User: The target is a HIT domain-containing protein from Bacillaceae, and the binder is a nanobody. Where do they meet?

Target sequence: MPLPIRKYEDEQTIAFLDIQPIRPGHMLVIPKRHREALYTLGEQEYIDVMKAVRLLSKQVNNTLRPKKVGVAIAGFDQAHLHVHIVPMHAYHDLTSSKYLDKSIAVAKEEELLTMKQLLAMNK

Starting nanobody: QLQLVESGGGLVQAGGSMRLSCAASRNIGNYVMGWHRQAPGKQRELVAKIYGDEPDYADSVKGRFTISRDNTKNTVYLQMNSLKVEDTAVYYCAALYILTNPLYWGQGTQVTVSS

Advisor: The site combines a helical stretch from Glu110 to Met121 with nearby target residues, including Arg23, Pro24, Leu64, Arg65 and His89. The nanobody reaches it with all three CDR loops and part of its framework. Every structure here is a model, and every effect on binding is predicted by scoring the modelled interface, not measured. Numbering is sequential along each chain, with no antibody scheme.

User: What happens with Asp56Ile and Asn101Lys in the nanobody?

Advisor: This variant ranks far lower than the starting design. Originally, Asp56 in CDR2 rests against target Met121, while Asn101 in CDR3 grazes target Pro21, Pro24, Ala107 and Glu111. The variant cannot be placed reliably, so its contacts are unknown, and neither substitution can be singled out.

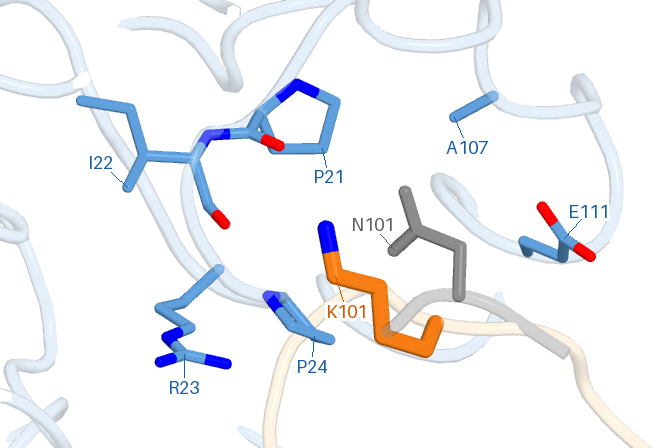
Asn101Lys is overlaid on the earlier pose near target Pro21, Pro24 and Glu111, with the old side chain gray, the new one orange and target residues blue. These views use one predicted model apiece and draw its polar contacts as dashes; the text follows the consensus of the predictions, so the two can differ.

User: And Asp56Leu with Leu96Asp?

Advisor: The pair is expected to reduce affinity sharply. In the starting design, Asp56 meets target Met121 and Leu96 meets target Met115, but the variant has no dependable binding mode. Placing a charge beside the nonpolar methionine may be costly, though losing Asp56 could also matter.

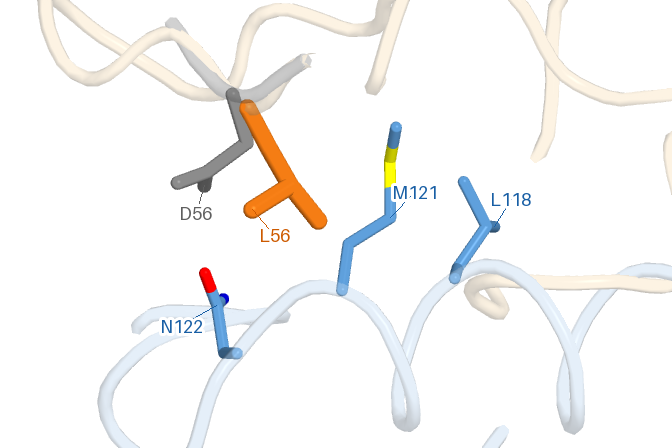
Asp56Leu is overlaid on the earlier pose beside target Leu118, Met121 and Asn122.

User: What about Val32Ile?

Advisor: It is expected to enhance affinity, and this variant becomes the current lead. Both side chains at this CDR1 position lie against target Leu118, and isoleucine's extra carbon may fill that hydrophobic space better. The gain comes despite a looser contact between binder Ile98 and target His89.

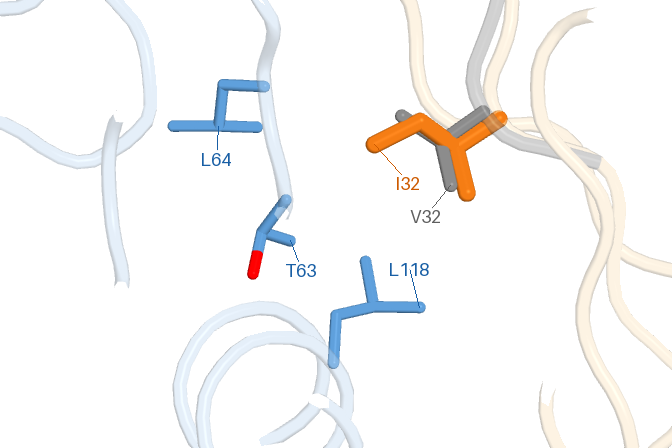
Val32Ile is shown with target Thr63, Leu64 and Leu118.

User: Building on that, how do Asp56Glu and Thr100Phe fare?

Advisor: They are predicted to impair binding severely. In the current lead, Asp56 touches target Met121 and hydrogen-bonds to Asn122, while Thr100 only skims target Pro24. No trustworthy pose emerges for the variant. Glutamate keeps the charge but may be too long, or phenylalanine may crowd the loop.

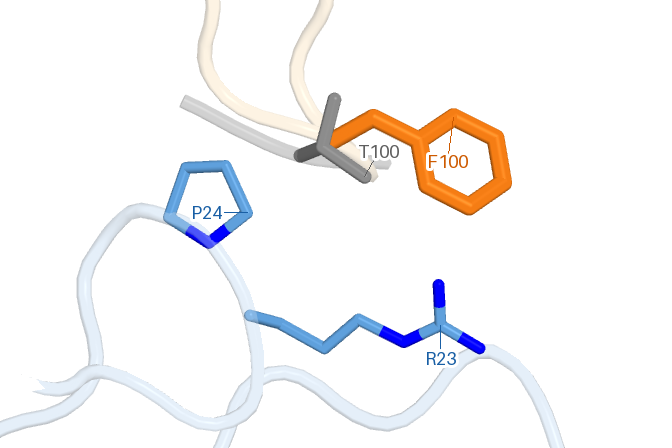
Thr100Phe is overlaid on the earlier pose near target Arg23 and Pro24.

User: What does Gly52Tyr do?

Advisor: The variant is far inferior by the score. Gly52 in CDR2 just brushes target Arg65, and with tyrosine the nanobody's placement becomes uncertain. The loop may need glycine's small size or its unusual backbone freedom.

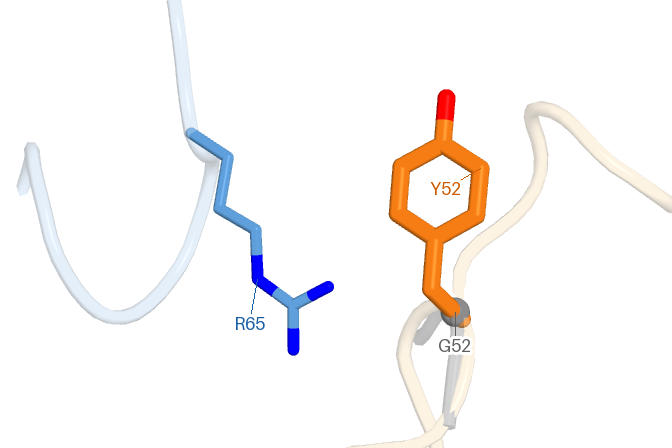
Gly52Tyr is overlaid on the earlier pose beside target Arg65.

User: How about Ile98Leu with Asn101Ile?

Advisor: This is expected to be a much weaker binder. In the current lead, Ile98 lightly touches target Pro24 and His89, and Asn101 sits against that proline. The variant's pose is too uncertain for contacts to explain the drop.

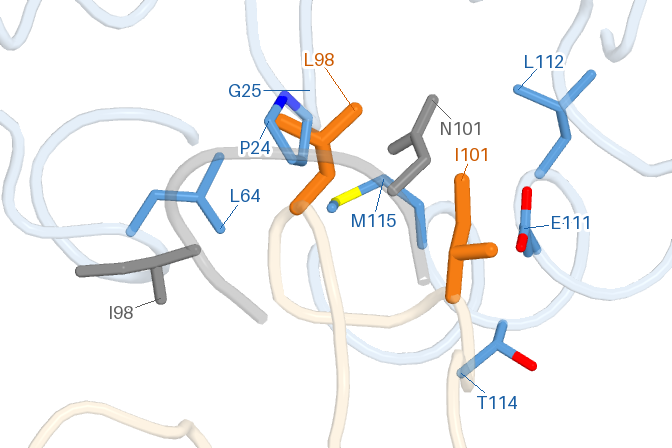
Ile98Leu and Asn101Ile are overlaid on the earlier pose near target Pro24, Leu64 and Glu111.

User: And Ile98Leu alone?

Advisor: It ranks lower than the current lead, though less drastically than the pair, suggesting that Asn101Ile adds to that loss. Leucine keeps the glancing contacts with target Pro24 and His89 and also brushes Leu64. These similar contacts do not explain the decline.

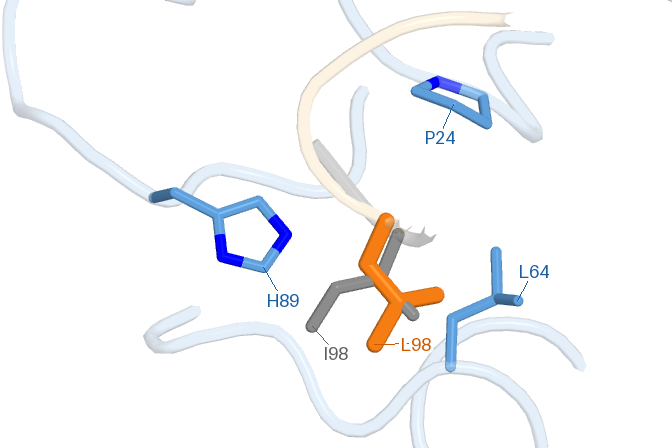
Ile98Leu is shown with target Pro24, Leu64 and His89.

User: What about Ile98Trp with Asn101Gln?

Advisor: Together they are expected to reduce affinity greatly. Both enlarge CDR3 side chains that lie near target Pro24 in the current lead. Crowding is plausible, but the new pose is too doubtful to confirm it.

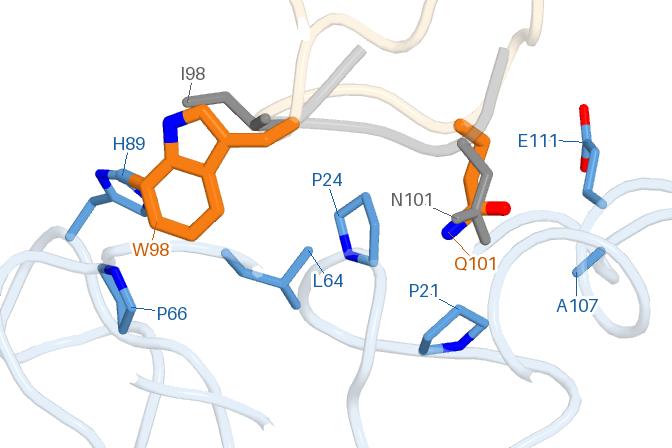
Ile98Trp and Asn101Gln appear with target Pro24, His89 and Glu111.

User: What comes of Tyr97Asn with Asn101Tyr?

Advisor: This variant is predicted to improve binding greatly and becomes the current lead, retaining Val32Ile. Position 97 only grazes target Pro24 before and after. Where Asn101 rests on Pro24, Tyr101 spans target Pro21, Pro24, Ala107 and Glu111. Aromatic rings fit well against prolines, so the tyrosine plausibly contributes, although no variant separates the two substitutions.

Elsewhere, binder Glu54 gains a salt bridge to Arg65, binder Ile98 settles against His89 again, and binder Leu103 gains a backbone hydrogen bond to Glu111. In exchange, Ile32 loosens from target Leu118, and Leu103 from target Glu110.

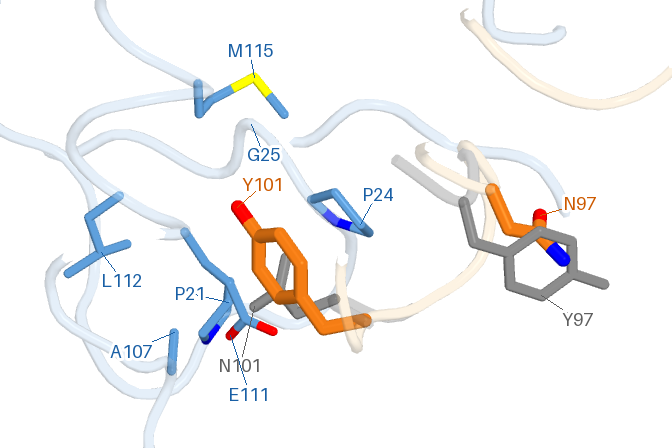
Tyr97Asn and Asn101Tyr appear with target Pro21, Pro24, Ala107 and Glu111.

User: How do Lys49Ile and Leu99Trp compare with that?

Advisor: They are inferior by the score. Ile49 keeps lysine's contacts with target Leu118 and Met121 but loses its hydrogen bond to Asn122. Trp99 preserves the backbone hydrogen bond to target Arg23 and the His89 contact, and also leans on Arg23. The lost polar bond may outweigh this and gains elsewhere, though tryptophan's bulk could carry its own cost.

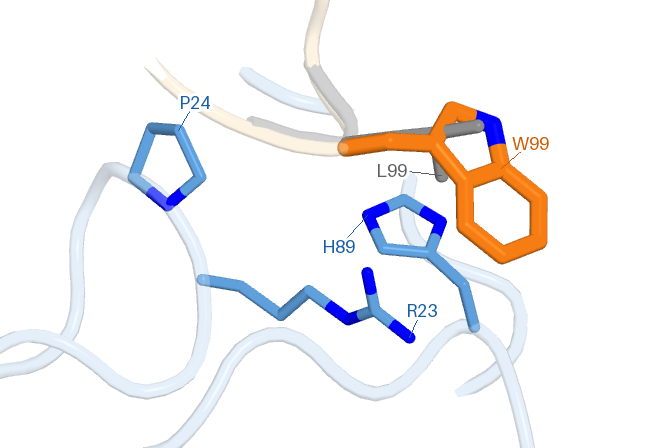
Leu99Trp is shown with target Arg23, Pro24 and His89.

User: And Leu103Ile?

Advisor: Predicted binding is essentially unchanged, so the current lead stays. Either residue contacts target Glu111 and Thr114 and makes a backbone hydrogen bond to Glu111. The side chain's branching seems to matter little here.

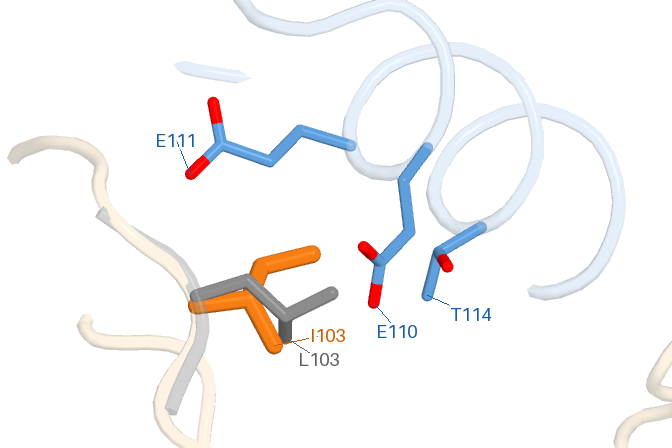
Leu103Ile is shown with target Glu110, Glu111 and Thr114.

User: What about Leu99Glu with Pro102Asn?

Advisor: The result is expected to be a weaker binder. Glu99 still meets target His89 but lacks leucine's backbone hydrogen bond to Arg23, while position 102 stays marginal beside target Glu111. Binder Leu46 and Leu103 also lose their backbone hydrogen bonds to Gln117 and Glu111. Added nonpolar contacts from binder Ile32 and Tyr101 apparently do not compensate.

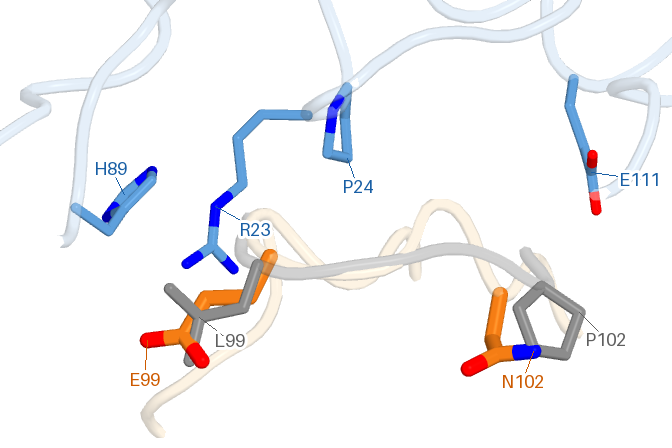
Leu99Glu and Pro102Asn appear with target Arg23, His89 and Glu111.

User: How does Asp56Tyr with Pro102Arg fare?

Advisor: It ranks far lower. Asp56 normally engages target Met121 and Asn122, whereas Pro102 hardly reaches target Glu111, and the variant cannot be positioned with confidence. Every variant replacing Asp56 falls steeply, suggesting that a short, polar side chain suits this spot, but each also carries another substitution.

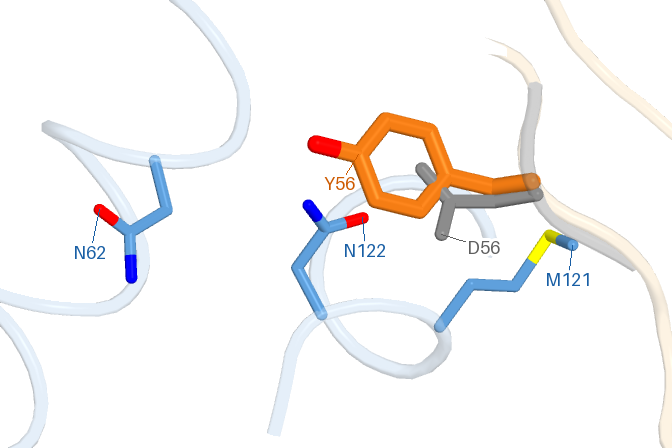
Asp56Tyr is shown with target Asn62, Met121 and Asn122.

User: And Leu99His with Pro102Ser?

Advisor: This variant ranks about level with the current lead and is not carried forward. His99 keeps the contact with target His89, and Ser102 remains peripheral. The same backbone hydrogen bonds disappear as with Leu99Glu and Pro102Asn, so their loss alone cannot explain that earlier decline. Histidine may suit this spot better than a negative charge, or a new hydrogen bond from binder Tyr101 to the backbone of target Gly25 may compensate.

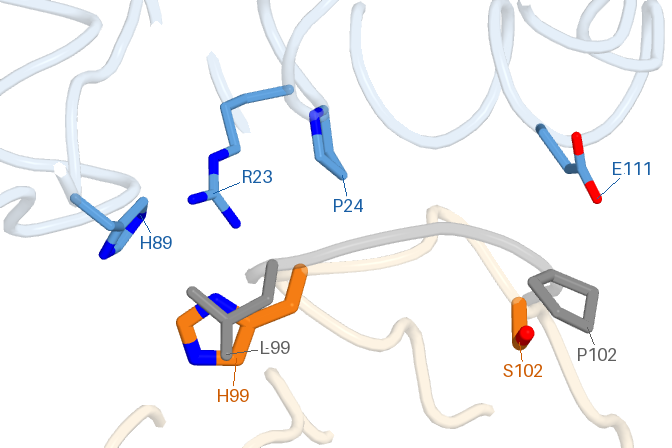
Leu99His and Pro102Ser appear with target Arg23, His89 and Glu111.

User: What does Lys49Arg do?

Advisor: It is expected to leave affinity about the same, and lysine stays. Arginine keeps the contact with target Leu118 but gives up Met121 and the hydrogen bond to Asn122. That bond therefore looks dispensable, at least when the positive charge remains.

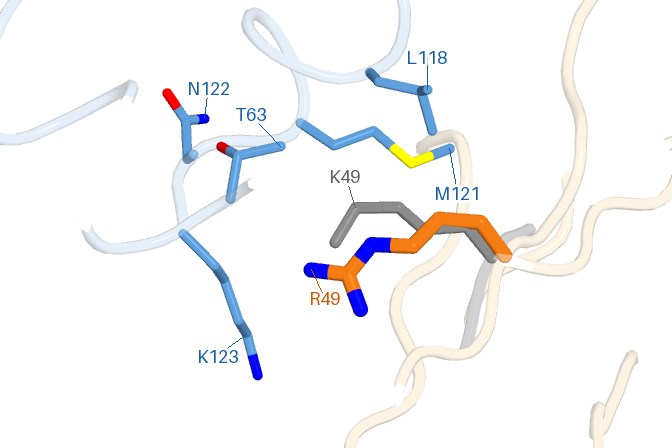
Lys49Arg is shown with target Leu118, Met121 and Asn122.

User: What about Tyr51Glu?

Advisor: It is predicted to impair binding. Tyr51 lies against target Leu64 and Arg65, with a backbone hydrogen bond to the latter. Glutamate forms a salt bridge with Arg65 but loses that bond and the Leu64 contact, while binder Glu54 loses its own bridge. The variant seems to trade one ion pair for another while sacrificing the ring's packing.

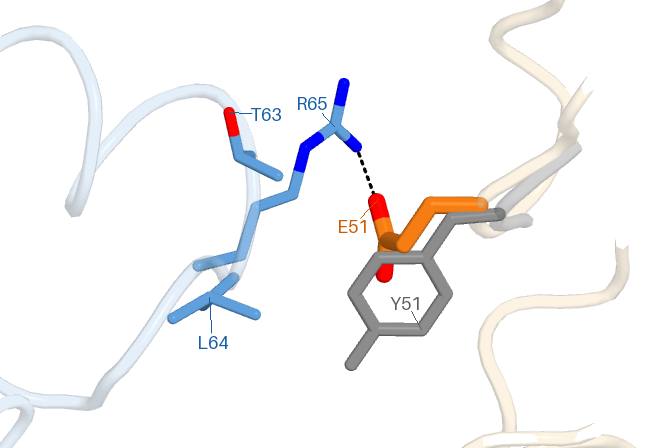
Tyr51Glu is shown with target Thr63, Leu64 and Arg65.

User: How about Ile32Asn with Lys49Trp?

Advisor: The pair ranks lower. Ile32 skims target Thr63, Leu64 and Leu118, whereas asparagine skims only Leu64. Trp49 retains target Leu118 but loses Met121 and Asn122. Binder Tyr51 and Glu54 also lose their polar links to Arg65, perhaps because the bulky ring shifts CDR2, though either substitution could be responsible.

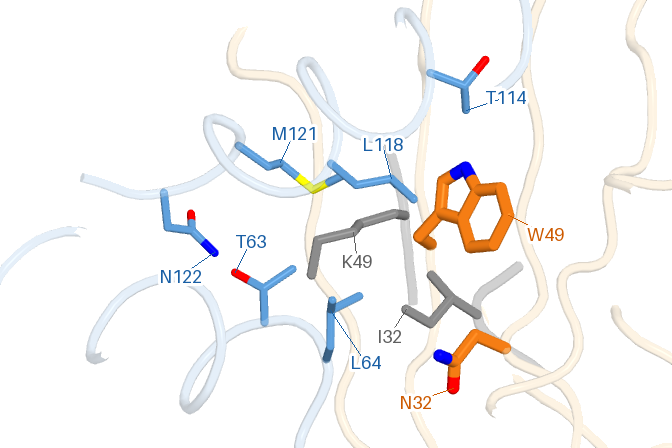
Ile32Asn and Lys49Trp appear with target Leu64, Leu118, Met121 and Asn122.

User: And Leu96Ile?

Advisor: It is roughly equivalent by the score and is not kept. Both isomers make only faint contact with target Met115 and Leu118, which may explain the tolerance. A light touch on target Pro24 disappears, while binder Leu103 regains contact with Glu110.

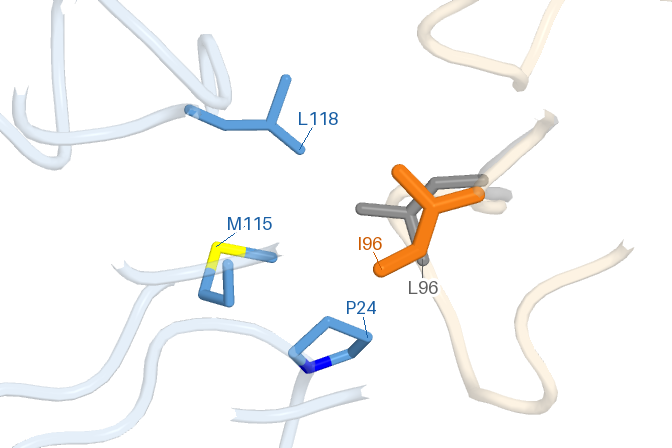
Leu96Ile is shown with target Pro24, Met115 and Leu118.

User: Which design ranks highest overall?

Advisor: The one carrying Val32Ile, Tyr97Asn and Asn101Tyr. It is expected to be a much stronger binder than the starting nanobody, with moderate confidence in its modelled interface.

Final sequence: QLQLVESGGGLVQAGGSMRLSCAASRNIGNYIMGWHRQAPGKQRELVAKIYGDEPDYADSVKGRFTISRDNTKNTVYLQMNSLKVEDTAVYYCAALNILTYPLYWGQGTQVTVSS

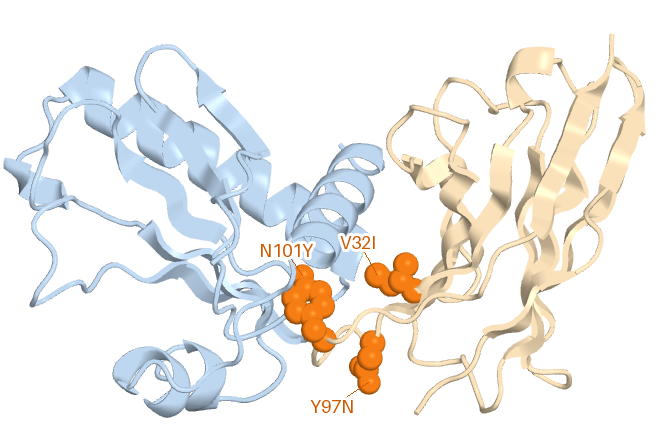
The whole complex shows the target in pale blue and the nanobody in pale orange, with Val32Ile, Tyr97Asn and Asn101Tyr as orange spheres.

User: What does this target want from a binder?

Advisor: In CDR3, the predictions favor aromatic Tyr101 against target Pro21 and Pro24, accompanied by Asn97. Binder Ile98 and Leu99 cover His89, with isoleucine preferred over leucine at 98. Either isomer serves at 96, and at 103 beside target Glu111 and Thr114.

Around target Leu118 and Met121, they favor nonpolar surface from binder Ile32 and a long, positive side chain at 49, alongside framework Leu46, which is never varied. They also favor keeping Asp56 near target Asn122, and Tyr51 and Glu54 as aromatic and acidic partners for target Arg65.

The predictions argue against tyrosine in place of Gly52 and glutamate in place of Tyr51. With less certainty, because the evidence comes from paired substitutions, they also disfavor replacing Asp56, removing the charge at 49, putting acidic residues at 96 or 99, and adding large rings at 98 through 100.